The target is an HTH araC/xylS-type domain-containing protein from Dulcicalothrix desertica, and the sequence shown may be one domain of it. Proteins of this family typically bind DNA through helix-turn-helix motifs.

Target sequence: MFWAPKVQTPKGGLSQKKLNQVIDYIQINLYQELRLATIAQEIGINQSYFCTLFKQSTGITPYQYTLLQRIERAKQLLKQPNITIVDVAIQSGFANKSHFTKHFSQFTGVTPKVYQEQA

The binder is a nanobody of 117 residues, numbered, like the target, sequentially along the chain shown.

Starting nanobody: QVQLAESGGGLVQPGGSLRLSCSASGGTFRILVMGWYRQAPGKQRELVASILFDGGGETNYADSVKGRFTISRDNVEKRVYLEMNNLKPEDTAVYYCNALHGTTFYWGQGTQVTVSS

Predicted complex (target, then binder):
């Protein structure tokens, strides 16, 4: 019934099924400790090879994918009135405010505070 | 659902140039990354270049194309371009556009690039 993507290469990346499993795992664990080794083990390959296959399938590393998803969550949280930058960092899955601010600014071009004021 | 449309492929002599374009439509407000892949007959699909649509537009290139290919974006129109210079026969492939929209990756149908005398 459902059509898989017309163009696939079984040798050049993760299968569509495994890619979906990885994406689902990352999404379920996005705001918690997320270990790439655990994901790789779940799909039966070593971590280095997993990162290579994921990048071949998607154009970015699993780490970059995770950061992009966390930043998108942070943008939504910053729309809440009176939420603190520390709280946004924690709820988005970052270890602390400093790391959050660095990545947020890198990906959005503005600090979380400036972004919040513009929301 | 995002739809991707590639254009700009064709036949070109070695040393020539082509410019590929890809446009995204159908719900593009959350495009985060776009890029180009290629697949030559009998070979694995490989990443050619990618570009983020956030921040300063960080790029990534395959070693085989560095210095010859340039990826660029139009963040407003959600388009990505690949300027291909000094083309070689080994660049012959179907070139595919790829995009991350929200949590999901989407693929175009591909455009043929043929580098031949």
């Amino acid at each position: 019934m459902f059509w898989a993507p017309k163009v696939q290469t079984p040798k050049g990346g993760l299968s569509q099924k495994k890619l979906n499993q990885v994406i689902d795992y990352i999404q379920i664990n996005l705001y918690q400790e997320l270990r790439l080794a655990t994901i790789a083990q779940e799909i039966g390959i070593n971590q280095s090879y997993f990162c290579t296959l994921f990048k071949q399938s998607t154009g970015i590393t699993p780490y970059q994918y995770t950061l992009l998803q966390r930043i998108e969550r942070a943008k939504q949280l910053l729309k809440q009135p009176n939420i603190t930058i520390v709280d946004v960092a924690i709820q988005s899955g970052f270890a602390n405010k400093s790391h959050f601010t660095k990545h947020f600014s890198q990906f959005t071009g503005v600090t979380p505070k400036v972004y919040q004021e513009q929301a | 659902q995002v739809q991707l449309a590639e254009s700009g492929g064709g036949l070109v002599q070695p040393g020539g140039s082509l410019r590929l374009s890809c446009s995204a439509s159908g719900g593009t407000f959350r495009i985060l990354v776009m890029g180009w892949y290629r697949q030559a007959p009998g070979k694995q699909r490989e990443l050619v270049a990618s570009i983020l649509f956030d921040g300063g537009g960080e790029t990534n290139y395959a070693d085989s194309v560095k210095g010859r290919f340039t990826i660029s974006r139009d963040n407003v129109e959600k388009r990505v371009y690949l300027e291909m210079n000094n083309l070689k026969p080994e660049d012959t492939a179907v070139y595919y556009c790829n995009a991350l929209h929200g949590t999901t990756f989407y693929w175009g149908q591909g455009t043929q690039v043929t580098v031949s005398s």

The site combined helical surface with nearby loops. Target residues I23, Q27, K55 to T58, Q64 to K75 and Q106 to T108 lay in helices, while K6 to K11, G59, I60 and G109 lay in loops. It was a mixed surface: greasy spots at I60, L68 and F107, the aromatic Y65, and charges at E72 and K75. All three CDRs of the nanobody reached it, as did framework residues such as Y37, Q44 and L47.

The structures here are computed, and so is every verdict on binding, which rests on how a structure prediction model scored the interface; nothing was measured. Each variant was built on the working design, meaning the best so far. Its substitutions were kept only if it scored higher.

## Variant 1: G55A + T103I

Both positions were in CDRs. In CDR2, G55 shared a backbone-to-backbone hydrogen bond with the target's F107. In CDR3, T103 rested on the target's Q27, and its backbone hydrogen-bonded to Y65.

This variant scored above the starting design, and both substitutions were carried forward. A55 kept its backbone bond and added contact with the target's T108. I103 kept both of T103's contacts. Nearby, D54 lost its salt bridge with K75 and its unfavorable closeness to E72. The added nonpolar surface may have helped, but the two changes were not separated.

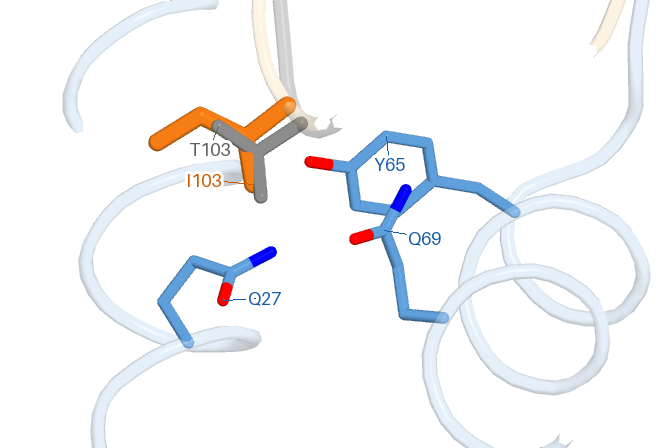
Close-up of T103I, with the old side chain gray, the new one orange and the target's Q27, Y65 and Q69 blue. Throughout, dashed lines are the polar contacts of just the one model drawn; the text follows the consensus of the predictions, so the two can differ.

## Variant 2: V33A + E58T

V33, in CDR1, sat against the target's I60. E58, in CDR2, hydrogen-bonded to the target's Q64. Both substitutions shortened the side chain.

Computed binding went up, and A33 and T58 joined the working design. Both direct contacts faded almost to nothing, but neighbors gained: L52 now met the target's Q64, F105 reached I23, and N98 hydrogen-bonded to the backbone of the target's T58. Less bulk at one or both positions may have let these neighbors settle closer.

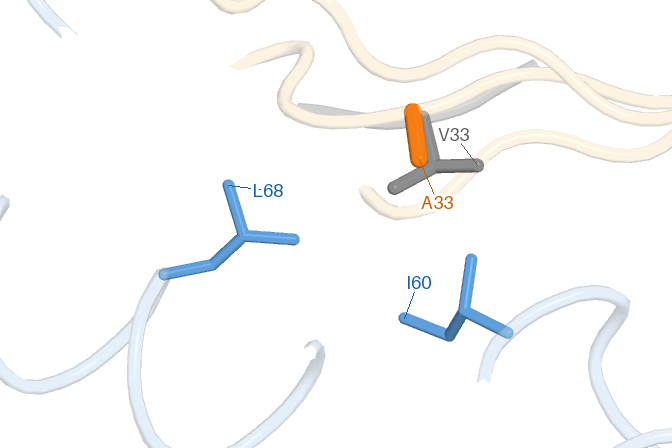
Close-up of V33A, with the target's I60 and L68.

## Variant 3: I103M + F105Q

Both residues were in CDR3. I103 lay on the target's Q27, with its backbone bonded to Y65. F105 was buried among the target's I23, T58, I60 and Y65.

The variant was predicted to bind far more weakly, so I103 and F105 stayed. M103 kept Q27 but lost the backbone bond. Q105 gave up all of the phenylalanine's packing for a hydrogen bond to the backbone of the target's S57. A polar side chain is probably a poor replacement for an aromatic one in a largely greasy pocket.

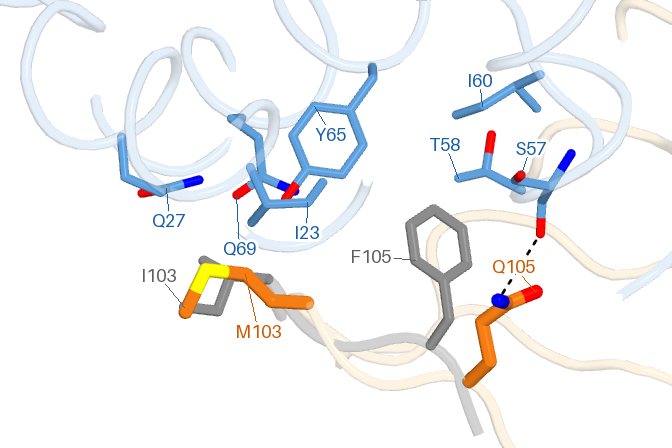
Close-up of I103M and F105Q, with the target's I23, Q27, S57, T58, I60, Y65 and Q69.

## Variant 4: D54G + I103T

D54, in CDR2, leaned on the target's F107. I103 still held Q27 and the backbone bond to Y65; the second substitution restored the starting threonine.

Computed binding went down, and the working design was unchanged. G54 had almost no contact left with F107, while T103 made the same contacts as I103. Losing the side chain at 54 is a plausible cause, though the smaller, more polar threonine may have contributed.

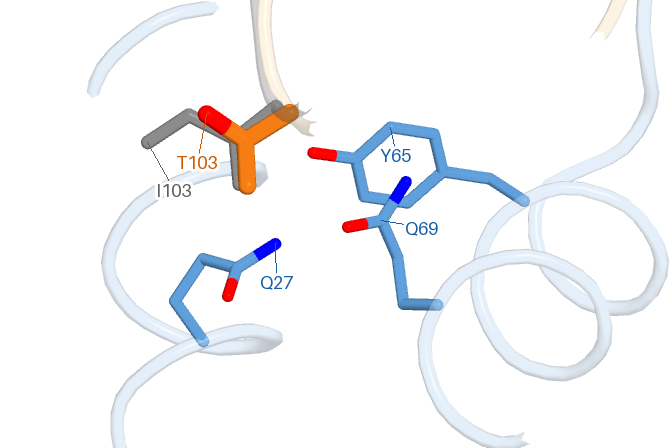
Close-up of I103T, with the target's Q27, Y65 and Q69.

## Variant 5: L32M + G102Y

L32, in CDR1, rested on the target's L68 and E72. G102, in CDR3, offered a backbone hydrogen bond to the target's Q69.

This one scored below the working design, and neither substitution was kept. M32 and Y102 both preserved the old contacts, and R30 even gained a salt bridge with E72. Elsewhere, though, F105 lost I23 and I60, and N98 lost its bond to the target's T58. The large tyrosine may have disturbed CDR3, but the pair leaves that open.

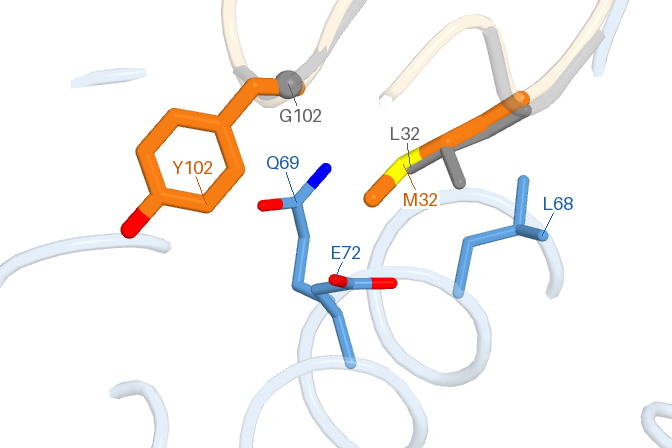
Close-up of L32M and G102Y, with the target's L68, Q69 and E72.

## Variant 6: L32W + I103Y

Here two aliphatic residues became aromatic: L32, on the target's L68 and E72, and I103, on Q27 with its backbone bond to Y65.

The predicted binding was far weaker, and both residues reverted. W32 actually touched more of the target, adding I71 and K75, and Y103 kept every contact of I103. The backbone bond of A55 moved from F107 to Q106. The contact list does not account for so large a drop; the extra bulk may have carried a cost it does not show.

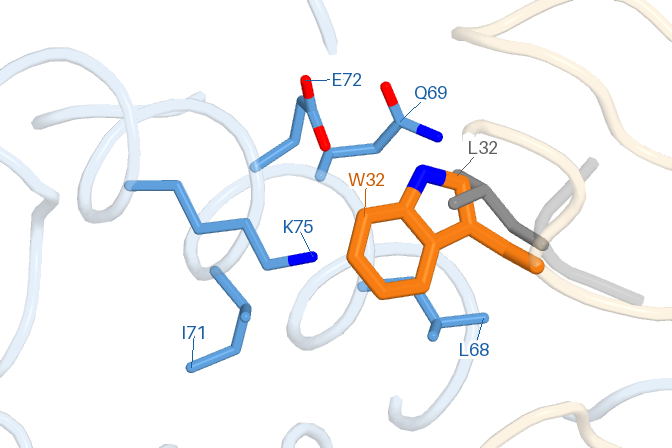
Close-up of L32W, with the target's L68, Q69, I71, E72 and K75.

## Variant 7: L100I + G102S

L100, in CDR3, sat against the target's Y65. G102 supplied its backbone bond to Q69. Both substitutions were modest in size.

Even so, the variant scored far below the working design, which carried on as before. I100 left Y65 for I60, and S102 kept its bond. F105 no longer touched I60, and N98 lost its hydrogen bond to the target's T58. The branched isoleucine perhaps filled the space differently from leucine.

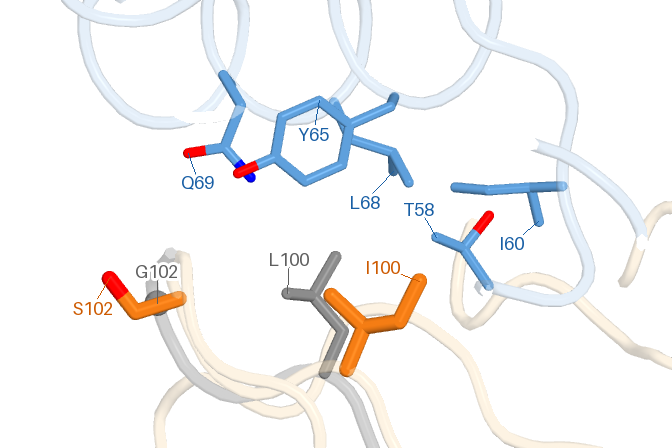
Close-up of L100I and G102S, with the target's T58, I60, Y65, L68 and Q69.

## Variant 8: G56K + L100V

G56, in CDR2, only grazed the target's Q106. L100 again sat against Y65.

Computed binding went down sharply, and neither substitution survived. K56 gained nothing at Q106. V100 held Y65 and added I60, yet F105 lost I60 and L52 lost Q64. Valine is smaller than leucine and may have filled the space less well, but the charged lysine could equally be to blame.

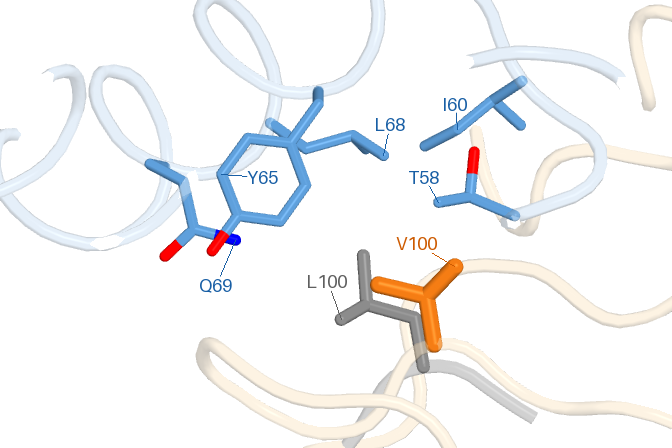
Close-up of L100V, with the target's T58, I60, Y65, L68 and Q69.

## Variant 9: L32I + S50A

L32 rested on the target's L68 and E72. S50, in CDR2, touched the target's G59 and hydrogen-bonded to its backbone.

The result was a large predicted loss, so L32 and S50 remained. I32 reproduced the leucine's contacts. A50 had only marginal contact with G59 and, lacking a hydroxyl, could not replace the hydrogen bond. That loss is the likelier explanation, though L32I was not tested alone.

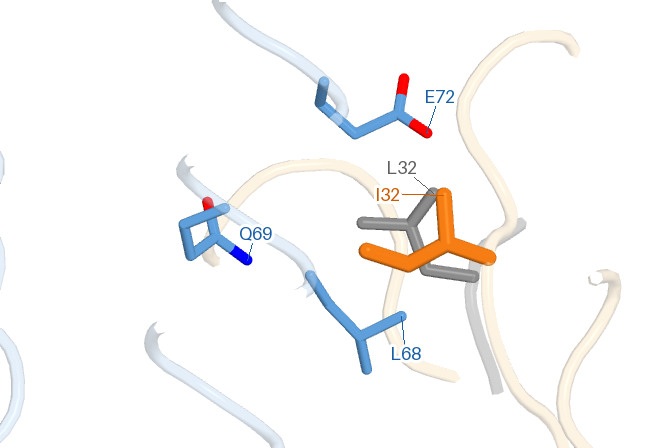
Close-up of L32I, with the target's L68, Q69 and E72.

## Variant 10: A33S + L52G

A33 lay near the target's I60 with little contact. L52, in CDR2, sat against the target's Q64.

The variant was predicted to bind far more weakly and was set aside. The model found no placement it trusted, so there are no new contacts to read. Removing the whole leucine side chain probably cost nonpolar surface, but the added hydroxyl at 33 cannot be excluded.

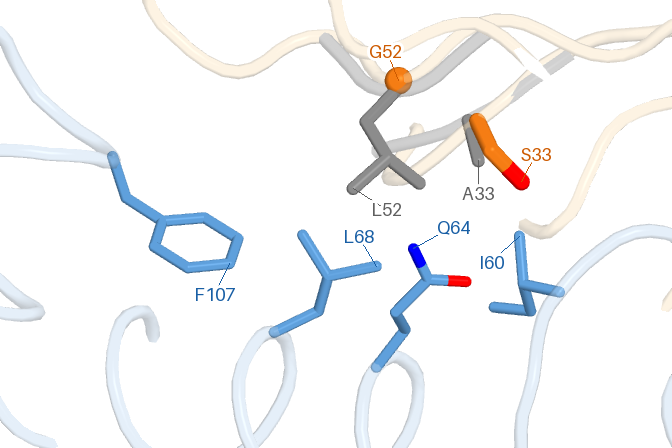
Close-up of A33S and L52G, with the variant laid onto the earlier design's pose and the target's I60, Q64, L68 and F107 drawn.

## Variant 11: I103F + F105H

I103 held Q27 and the backbone bond to Y65. F105 packed among the target's I23, T58, I60 and Y65.

It scored far below the working design, and the original pair was retained. F103 spread over I23, Q27, Y65 and Q69 and kept the backbone bond. H105, however, touched only the target's T58. The more polar histidine seems a weak substitute for phenylalanine here, and the gains at 103 did not make up for it.

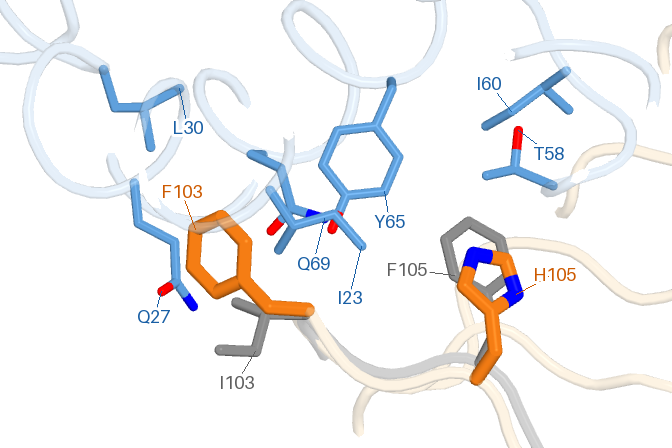
Close-up of I103F and F105H, with the target's I23, Q27, L30, T58, I60, Y65 and Q69.

## Variant 12: F29G + D54N

F29, in CDR1, had no steady contact with the target. D54 leaned on the target's F107.

Computed binding went up, and G29 and N54 entered the working design. N54 kept the contact with F107, and L52 now reached I60 and F107 as well as Q64. R30 came close to the like-charged K75, a small blemish. Asparagine is about the size of aspartate but uncharged, which may suit a spot near E72; the share due to F29G is unknown.

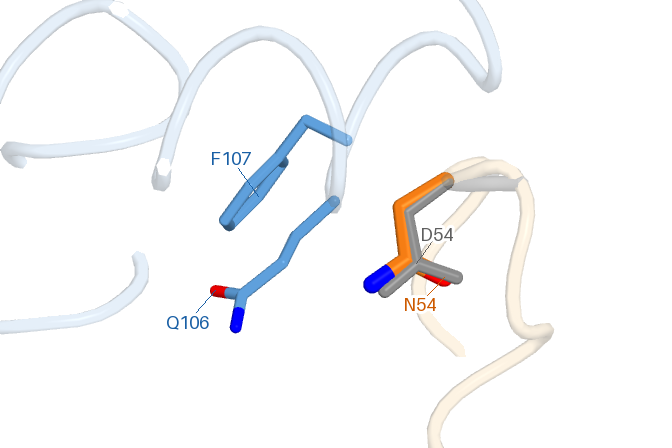
Close-up of D54N, with the target's Q106 and F107.

## Variant 13: L52W + G56F

L52 now touched the target's I60, Q64 and F107, while G56 still only grazed Q106. Both substitutions brought in large aromatics.

The predicted loss was large, and the working design stood. No reliable placement came out of the model, so contacts cannot explain the result. Too much bulk in CDR2 is a reasonable guess, without saying which ring mattered more.

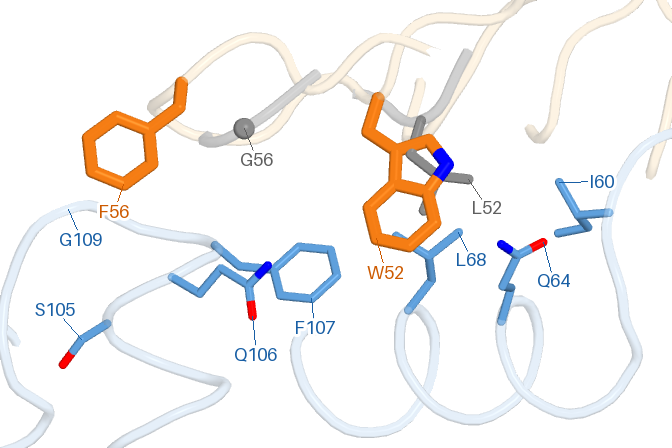
Close-up of L52W and G56F, with the target's I60, Q64, L68, S105, Q106, F107 and G109.

## Variant 14: L52F + G102Q

L52 bridged the target's I60, Q64 and F107. G102 gave its backbone bond to Q69.

This variant, too, was predicted to bind far more weakly, and L52 and G102 were kept. F52 held I60 and Q64 but lost F107, while Q102 preserved the backbone bond. Farther off, N60 lost its hydrogen bond to K55 and Y37 its contact with P10. The larger, rigid ring may have fitted less well than leucine.

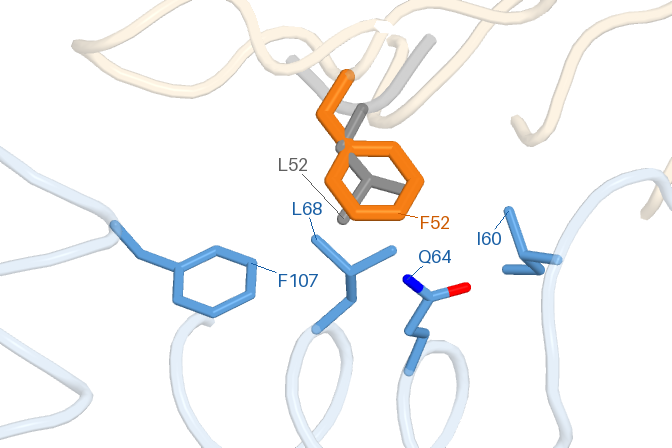
Close-up of L52F, with the target's I60, Q64, L68 and F107.

## Variant 15: N54W + A55M

N54 rested on the target's F107. A55 touched T108 and shared its backbone bond with F107.

Computed binding fell far below that of the working design, so neither change was adopted. Again the model gave no dependable pose. Two adjacent small residues had become large ones, and crowding is the simplest inference, though it cannot be pinned to either.

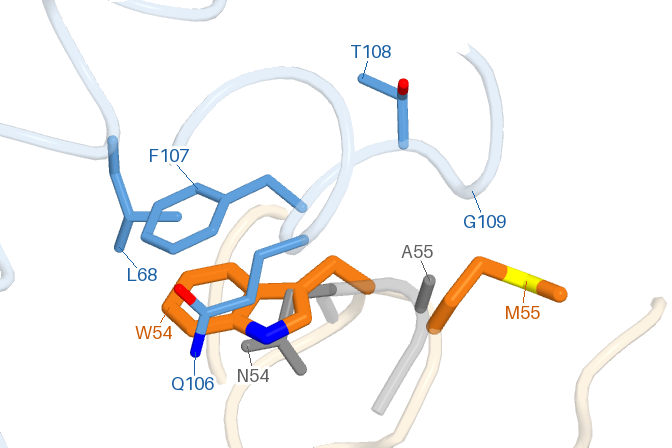
Close-up of N54W and A55M, with the target's L68, Q106, F107, T108 and G109.

## Variant 16: L52Y + N54F

L52 lay against the target's I60, Q64 and F107, and N54 against F107.

The variant scored far below the working design, which was left as it was. Y52 contacted I60, Q64 and L68 and hydrogen-bonded to Q64; F54 met L68 and F107. Despite these gains the whole pose shifted, and N60 lost its contacts with K55. The two added rings may have pushed the nanobody out of its earlier seat.

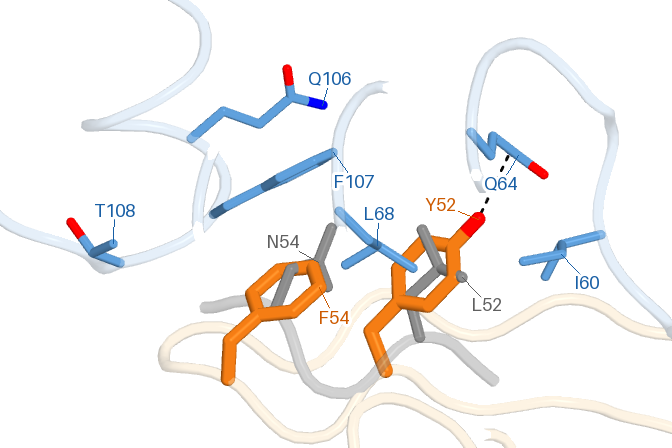
Close-up of L52Y and N54F, with the target's I60, Q64, L68, Q106, F107 and T108.

## Variant 17: N98L + F105I

N98, in CDR3, hydrogen-bonded to the backbone of the target's T58. F105 packed against T58, I60 and Y65.

Predicted binding was much weaker, and both original residues stayed. L98 hardly met T58 and, being nonpolar, could not restore the hydrogen bond. I105 kept T58 but lost I60 and Y65. Either loss could explain the drop.

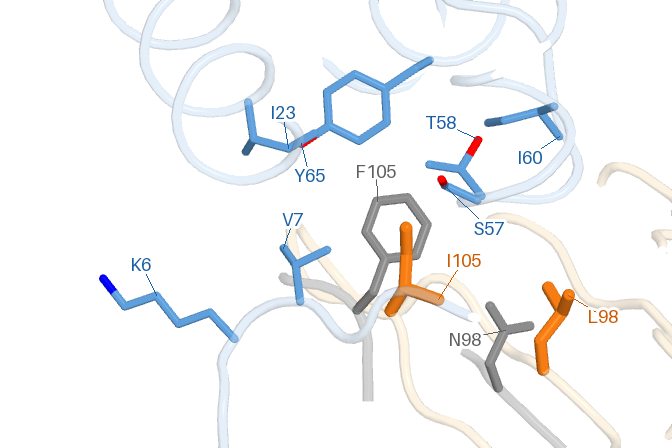
Close-up of N98L and F105I, with the target's K6, V7, I23, S57, T58, I60 and Y65.

## Variant 18: S50Y + L52F

S50 touched the target's G59 and hydrogen-bonded to its backbone. L52 covered I60, Q64 and F107.

The computed score dropped far below the working design, and the substitutions were discarded. With no trustworthy pose, the new contacts are unknown. Tyrosine is much larger than serine and may not have fitted beside G59, but L52F had also come with a large loss before.

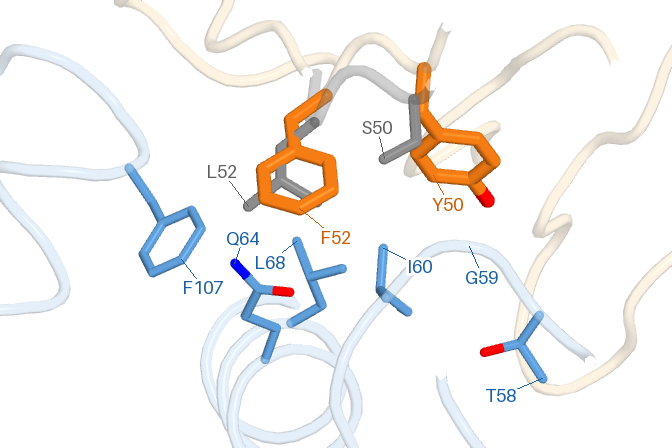
Close-up of S50Y and L52F, with the target's T58, G59, I60, Q64, L68 and F107.

## The final design

The best design was the one reached with F29G + D54N. It also carried G55A, T103I, V33A and E58T, and was predicted to bind far more tightly than the starting nanobody.

Final nanobody: QVQLAESGGGLVQPGGSLRLSCSASGGTGRILAMGWYRQAPGKQRELVASILFNAGGTTNYADSVKGRFTISRDNVEKRVYLEMNNLKPEDTAVYYCNALHGITFYWGQGTQVTVSS

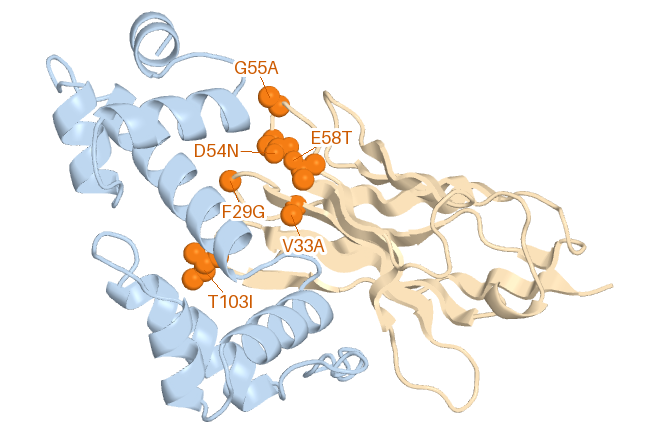
The whole final complex, with the target pale blue, the binder pale orange and the side chains that differ from the start shown as orange spheres.

## What this target wants from a binder

The predictions favor a nonpolar core of fitted size. Leucine at 52 spanned the target's I60, Q64 and F107, and every variant with glycine, tryptophan, phenylalanine or tyrosine there fell far behind. Phenylalanine at 105 filled the pocket around T58, I60 and Y65 better than glutamine, histidine or isoleucine appeared to. Leucine at 32 and 100 and isoleucine at 103 also outlasted their alternatives. Since nearly all these changes came in pairs, the pattern is firmer than any single verdict.

Around that core, the predictions favor small polar side chains that bond to the target's backbone: S50 at G59 and N98 at T58. At 54, a short, uncharged asparagine beside F107 looked best, while at 55 alanine sufficed. Glycine at 102 held Q69 through its backbone; tyrosine, serine and glutamine kept that bond, yet their variants still scored lower.

The main thing to avoid is bulk in CDR2, at 50, 52, 54, 55 and 56, where every variant with an added large side chain lost heavily. Extra contacts alone were no safe guide: tryptophan at 32 and tyrosine at 52 touched more of the target in variants that scored much worse. The framework contacts of Y37, Q44, L47 and N60 were never varied directly, so keeping them is the cautious choice.